The target is a DUF2147 domain-containing protein from Hyphomicrobiales bacteria, and the binder is a 121-residue nanobody.

Target: MRVASATLVAVGILSSGGAWASPEKMTGTWSRGDGLAAVRINKCGAAICAVNTWVKDPSNGEKVGDRLVMNVSPKEDGKLSGTAFDPQRNLTYRIDISVADQSMKTRGCVLGGLLCKSVGWTKQ

Starting nanobody: QGQLVESGGGLVQPGGSLRLSCADAGDISTDSLLAWYRQAPGKERELVARISSEGITDYADFVKGRFTISRDNAKSTLYLQMNSLKPEDTAMYYCARLVLGYSPTDIEEYWGQGTRVTVSA

Modelled complex:
């Protein structure tokens, strides 16, 4: 299968959904929907890193400079899926990401998928 | 966001059944994990069963096949159907609701006060 057929969006199966499942759309500065933090997202080697650039109340353990390392790839449903590594806590968990030009939704799961949280983000 | 309130406990003979309920299990329709724990006298509190917001269940090895956990999101209620009860099931049974904070290590736990189950030998 060649990806070159962009008109038919030659990627996949399948109906070739959107180009918006690209990890590059994650790059930028994003405000978290709870109003309590913002992050800058960039490539970091083969991964994607988010770094806290602002935290409303650092006394609760979240700090400017906290980093999250994501290894995600596009999936058939137009989302990015993979793992997120939190080096501050030495913890790896599953993450699913839907990203568009100005909005992003992330869903992180622990306990084998039994406990999840979905978070909305708005591009600054 | 009310309180977690368990009910349905009582005294039952071995082999009997009870159905436990937990009302106002909080934000049951969201990403919360709901669970039943138990604590027998002199023992540590232990997981009995848990159910995800999407209905995926997980049971402790000692209760599989005898107990069934379920949740009714419209009524904000968690259930535990307990069949084939044994004297070793005698314990205080607690409802719990777990939710994630901003980080996956930030698990917030909410507990009820418990309902007593006694299975007389």
């Amino acid at each position: 299968m060649r990806v070159a057929s962009a008109t038919l969006v030659a990627v996949g199966i399948l109906s070739s959904g959107g180009a918006w499942a690209s990890p590059e759309k994650m790059t930028g500065t994003w405000s978290r929907g709870d109003g309590l933090a913002a992050v800058r997202i960039n490539k970091c080697g083969a991964a994607i890193c988010a770094v806290n650039t602002w935290v409303k109340d650092p006394s609760n353990g979240e700090k400017v400079g906290d980093r999250l390392v994501m290894n995600v790839s596009p999936k058939e449903d137009g989302k990015l899926s993979g793992t997120a590594f939190d080096p501050q806590r030495n913890l790896t968990y599953r993450i699913d990401i839907s990203v568009a030009d100005q909005s992003m939704k992330t869903r992180g799961c622990v306990l084998g998928g039994l406990l999840c949280k979905s978070v909305g983000w708005t591009k600054q | 966001q009310g309180q977690l309130v368990e009910s349905g406990g009582g005294l039952v003979q071995p082999g009997g059944s009870l159905r436990l309920s937990c009302a106002d299990a909080g934000d049951i329709s969201t990403d919360s994990l709901l669970a039943w724990y138990r604590q027998a006298p002199g023992k540590e509190r232990e997981l009995v069963a848990r159910i995800s917001s999407e209905g995926i269940t997980d049971y402790a090895d000692f209760v599989k096949g005898r107990f069934t956990i379920s949740r009714d999101n419209a009524k904000s209620t968690l259930y535990l159907q307990m069949n084939s009860l044994k004297p070793e099931d005698t314990a205080m049974y607690y409802c719990a609701r777990l939710v994630l904070g901003y980080s996956p290590t930030d698990i917030e736990e909410y507990w009820g006060q418990g309902t007593r189950v006694t299975v007389s030998a």

The target's site lies mostly on strands, combining hydrophobic residues (L91, Y93, V110, L114, L115, V119) with basic ones (R32, R107, K117 and, in a loop, R89). Numbering is sequential along each chain, without an antibody scheme. All structures and outcomes here are computed predictions of the interface, not measurements. Each round alters the incumbent, the best design so far.

## Round 1: CDR3

With S103E, T105E and I107Y, would binding suffer? Yes, predicted binding weakens. E103 gains a salt bridge to target R89 but sits near the like-charged target E62. Position 105 loses its contact with R89, Y107 leaves target L115, and the pose shifts. The starting design stays.

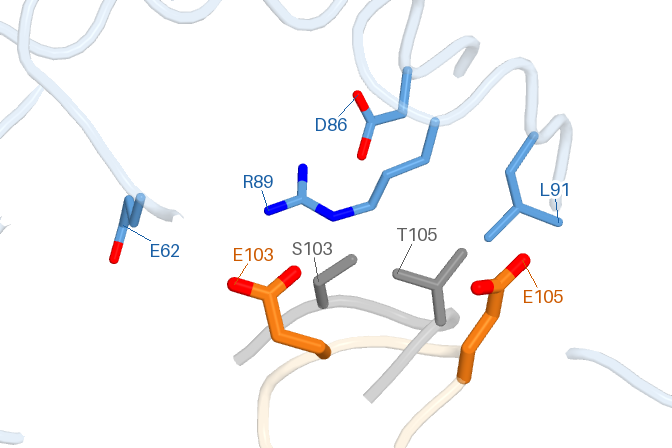
S103E and T105E near target E62, D86, R89 and L91, with old side chains gray, new ones orange and target residues blue. Each close-up shows one of several predicted models, with close polar atoms joined by dashes; the text follows the consensus of the predictions, so the two can differ.

## Round 2: Positions 31 and 102

Is binding better after D31E and Y102M? Better, the prediction says, and both are carried forward. In CDR1, E31 keeps the salt bridge to target R107 and adds a hydrogen bond to target S118, perhaps through its longer reach. M102 only grazes the surface, whereas tyrosine lay against target R32 and E62. Neither substitution can be credited alone.

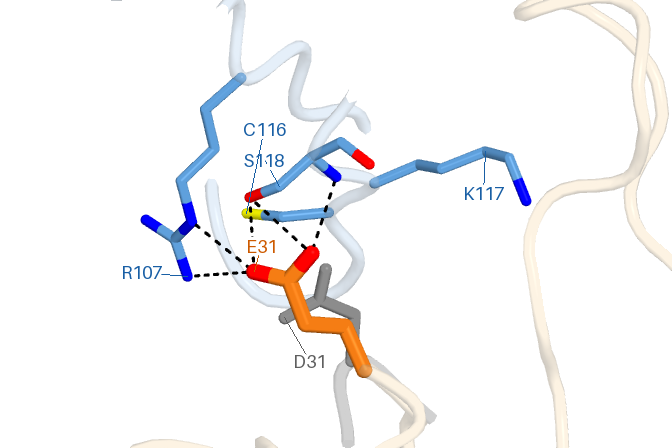
D31E beside target R107, C116, K117 and S118.

## Round 3: CDR2 and CDR3

Is the E54L, L100W, M102D variant likely to gain or lose affinity? It is expected to lose, and is dropped. L54 cannot form the salt bridge to target R107. W100 reaches target Y93 and G108, but binder P104 loses Y93, suggesting competition for space. Position 102 remains loosely engaged.

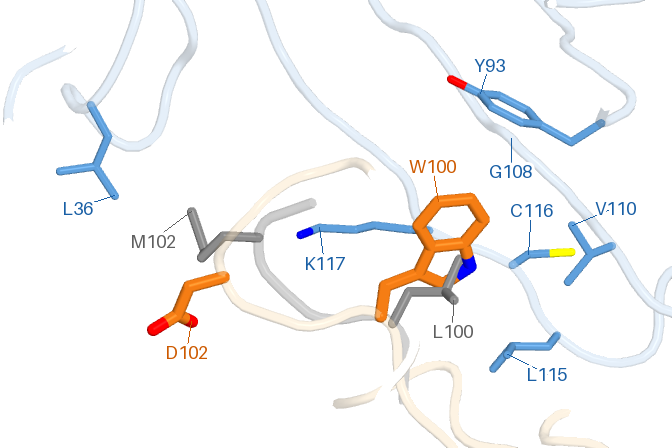
L100W and M102D among target residues including Y93, V110, L115 and K117.

## Round 4: Positions 54 and 99

Would E54K and V99T hurt binding? Yes, modelled binding suffers, so the incumbent stands. Position 99 only brushes target L115 either way. The likelier cause is K54, which replaces a salt bridge to target R107 with a second positive charge.

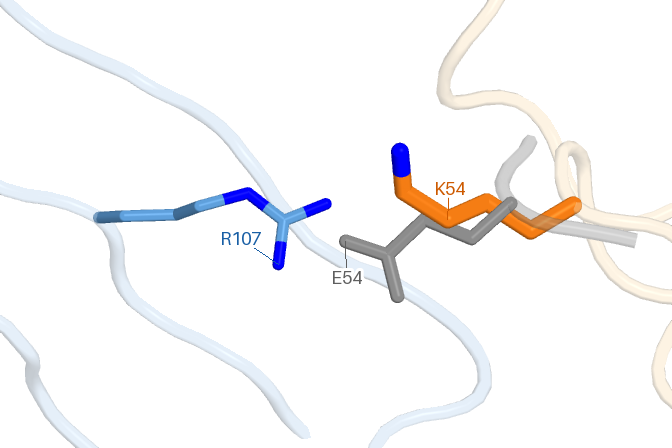
E54K beside target R107.

## Round 5: All three loops

Does binding improve with E31N, S52E and M102I? No, it is predicted to be far worse, and the variant is discarded. No reliable pose emerges to explain why. Plausibly, N31 lacks the charge that paired with target R107, while E52 puts charge where serine met hydrophobic target L114.

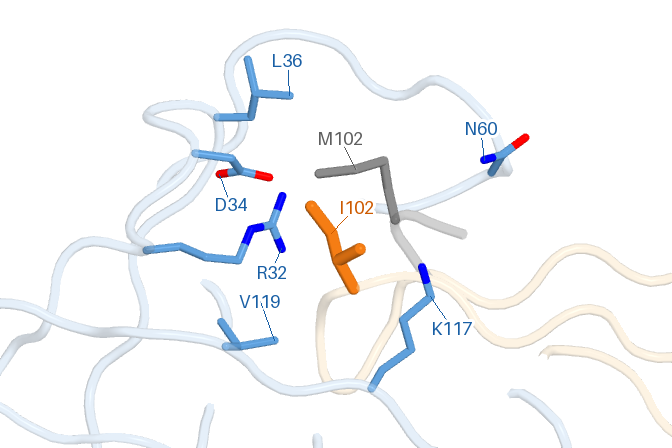
M102I with target R32, D34, L36, N60, K117 and V119.

## Round 6: Positions 33 and 52

Should L33M and S52W raise or lower affinity? A large drop is predicted, so neither is kept. W52 still meets target L114, but M33 trades it for target L111. The pose shifts, and binder E31 switches its salt bridge from target R107 to K117. Added bulk may be displacing the nanobody.

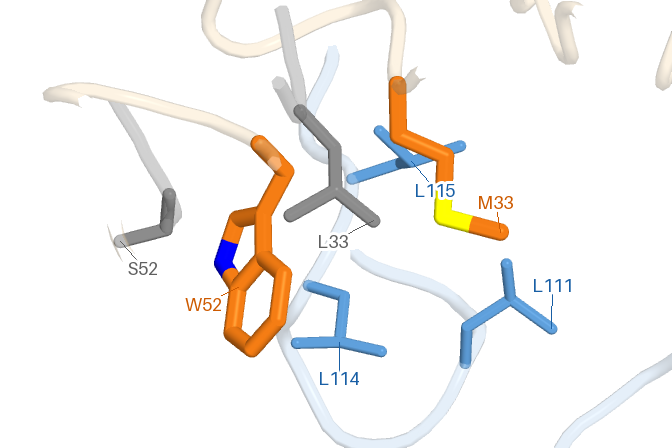
L33M and S52W near target L111, L114 and L115.

## Round 7: Along CDR3

If L98Y, S103N and T105S are made, does binding suffer? No, predicted binding improves, giving a new incumbent. N103 rests against target R89 and hydrogen bonds to it, where serine hardly reached. S105 loosens its hold on target R89 and L91, and position 98 stays marginal. Binder M102 also settles against target R32, so the gain may have several sources.

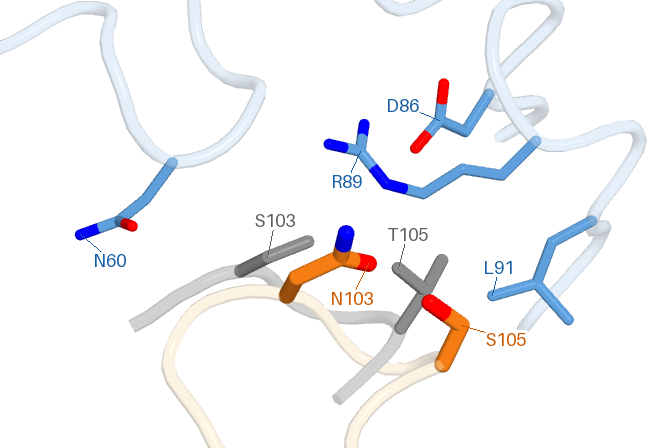
T105S and S103N near target N60, D86, R89 and L91.

## Round 8: Positions 31 and 103

Is binding better after E31D and N103S, or not? Computed binding is worse, so E31 and N103 stay. S103 preserves the contacts with target R89, but D31 loses one hydrogen bond to target S118, and binder M102 slips from target R32. This hints that side-chain length matters at 31.

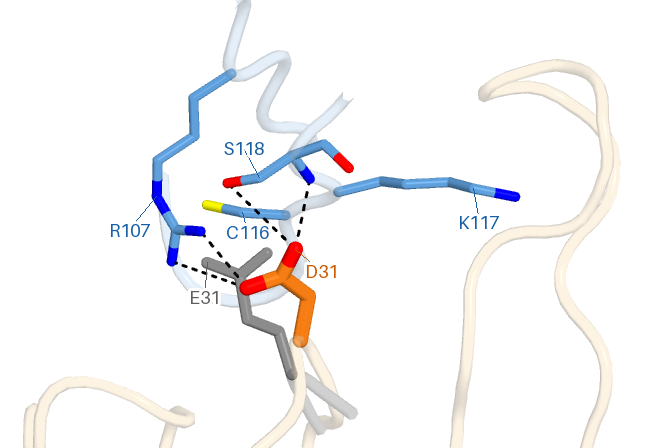
E31D beside target R107, C116, K117 and S118.

## Round 9: Positions 54, 102 and 107

Is affinity likely to rise or fall with E54R, M102H and I107T? It is expected to fall, and the incumbent remains. R54 turns a salt bridge with target R107 into a like-charge pairing, and the smaller T107 nearly loses target L115. H102 hydrogen bonds to target E62 but gives up target K117 and V119. Each could contribute.

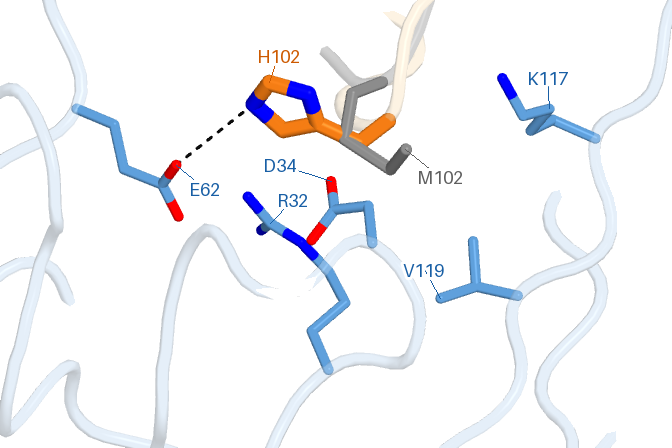
M102H among target R32, D34, E62, K117 and V119.

## Round 10: Positions 104 and 108

Would P104M and E108Y weaken binding? No, modelled binding improves, and both join the incumbent. Proline lay against target Y93; flexible methionine keeps that contact and extends to target G108 and K117. Binder M102 also gains target D34. Position 108 has no stable contact either way, making M104 the likelier contributor, though it is not tested alone.

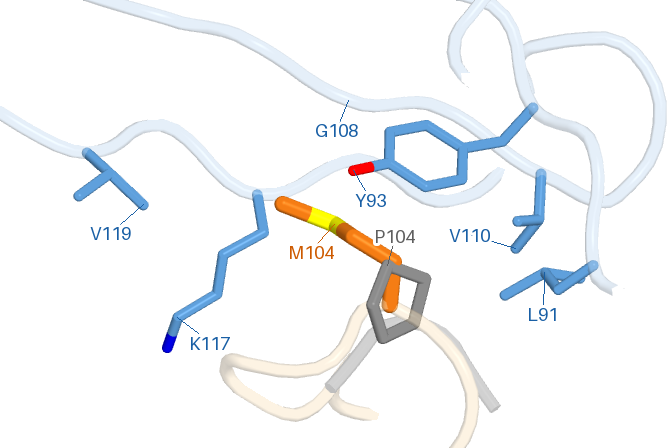
P104M among target L91, Y93, G108, V110, K117 and V119.

## Round 11: Positions 101 and 103

Is binding better with G101D and N103R? It is predicted to be about the same, so the incumbent stays. Position 101 still just grazes target K117. R103 reaches target E62 and the backbone of target N60, but brings positive charge near target R89, where asparagine rested. These effects may cancel.

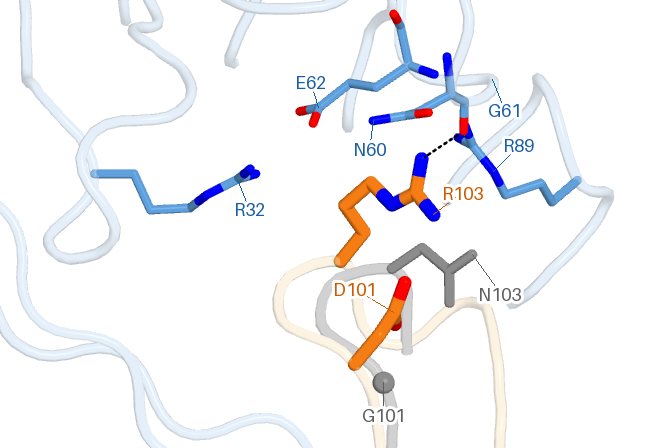
N103R and G101D near target R32, N60, G61, E62 and R89.

## Round 12: Positions 31, 102 and 103

Does the E31D, M102Y, N103S variant gain or lose affinity? It is predicted to lose, and is set aside. This time D31 keeps all of glutamate's contacts, so aspartate can make the extra bond to target S118 after all. S103 still meets target R89. The clearest difference is Y102, which largely surrenders methionine's contacts with target R32, D34, K117 and V119, perhaps because a rigid ring fits less easily.

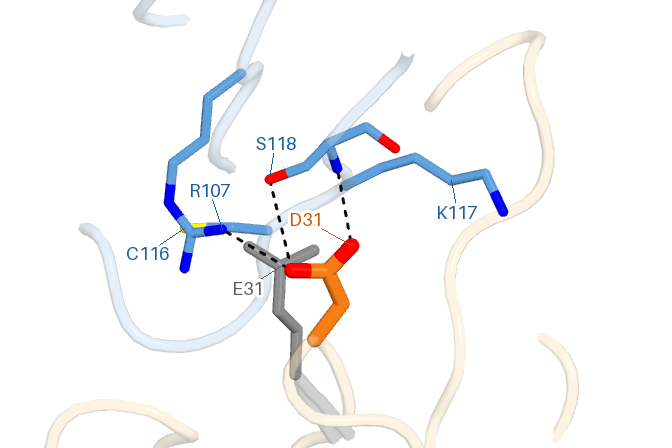
E31D with target R107, C116, K117 and S118.

## Round 13: Positions 33 and 103

Would binding suffer with L33Y and N103L? Yes, heavily in the prediction, and neither is adopted. L103 keeps target R89 and adds target E62. However, binder Y33 and I56 both lose target L114, whose backbone now bonds to binder S53. The larger ring may disrupt the hydrophobic fit.

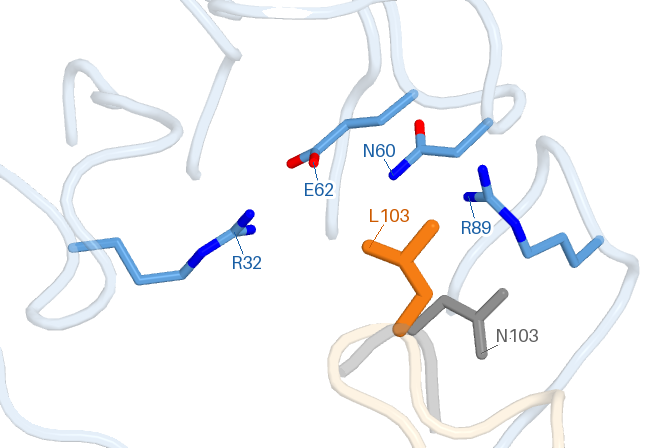
N103L near target R32, N60, E62 and R89.

## Round 14: Positions 33 and 101

Do L33D and G101K make binding better? No, computed binding is far worse, and the incumbent holds. With no dependable pose, the new contacts are unknown. Aspartate would plausibly be costly to bury where leucine met target L114 and L115, and K101 may be repelled by target K117.

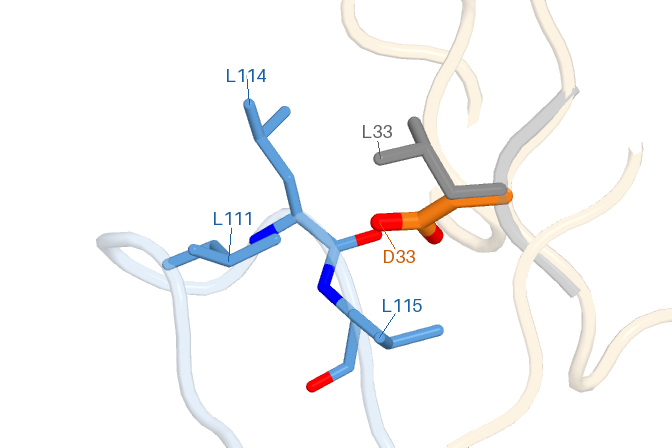
L33D, laid onto the earlier design's pose, beside target L111, L114 and L115.

## Round 15: Positions 100 and 104

Are L100W and M104F likely to add or cost affinity? They are expected to cost it, and are dropped. W100 adds target Y93, G108 and C109 to leucine's contacts, F104 exchanges target G108 for V119, and binder N103 loses target R89. Two rings beside Y93 may crowd the loop: touching more residues need not mean fitting better.

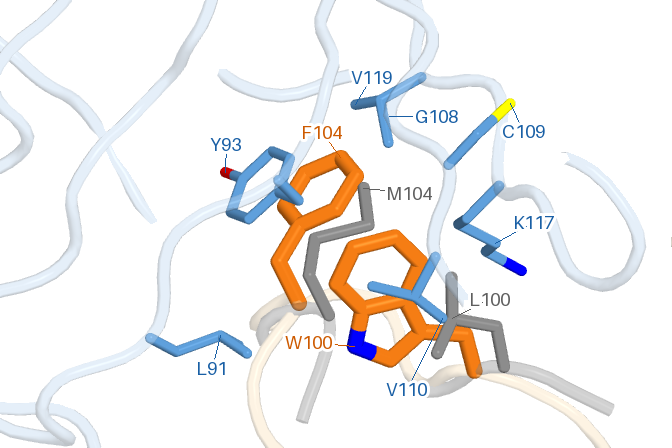
L100W and M104F among target residues including Y93, G108, K117 and V119.

## Round 16: Positions 32, 98 and 100

If S32A, Y98R and L100K are made, would binding suffer? Yes, predicted binding falls sharply, leaving the incumbent in place. Positions 32 and 98 contact little before or after. K100 loses target C116, and binder E31 sits less snugly against target S118. Two added positive charges probably suit this hydrophobic patch beside target K117 poorly.

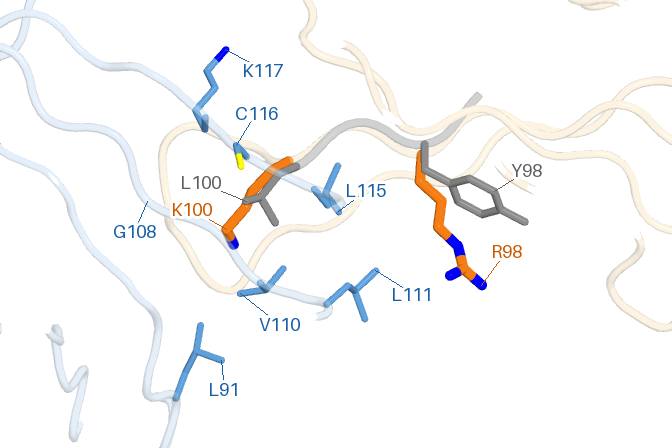
L100K and Y98R near target residues including V110, L111, L115, C116 and K117.

## What this target wants

The best design comes from round 10 and carries D31E, L98Y, Y102M, S103N, P104M, T105S and E108Y. Its predicted binding is far better than the starting design's, and its interface is modelled confidently.

Final nanobody: QGQLVESGGGLVQPGGSLRLSCADAGDISTESLLAWYRQAPGKERELVARISSEGITDYADFVKGRFTISRDNAKSTLYLQMNSLKPEDTAMYYCARYVLGMNMSDIYEYWGQGTRVTVSA

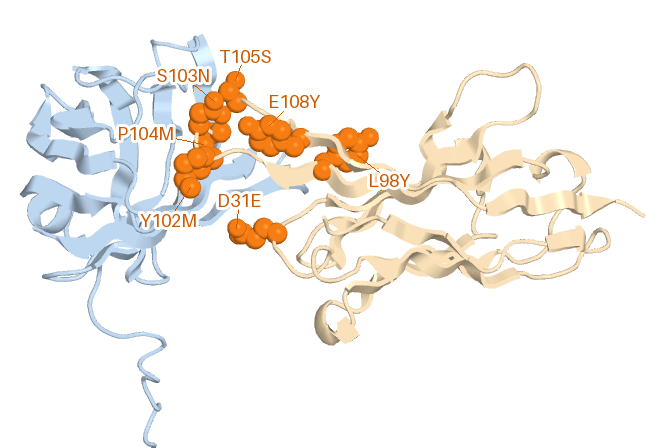
The final complex, with the target pale blue, the binder pale orange and side chains that differ from the start as orange spheres.

Because substitutions always come in groups here, lessons about single positions are inferences. The predictions favor acids at binder positions 31 and 54, both pairing with target R107, with glutamate tentatively preferred at 31. They favor keeping binder L33, R50, S52, I56 and I107 around target L114 and L115, and leucine at 100 against target V110 and L115 through K117. Flexible methionines suit binder 102 and 104, reaching target R32, Y93, K117 and V119 between them, while binder N103 rests on target R89.

The predictions argue against removing or reversing the charges facing target R107, against bulky rings or charges at binder 33, 52 and 100, and against giving up binder I107's contact with target L115.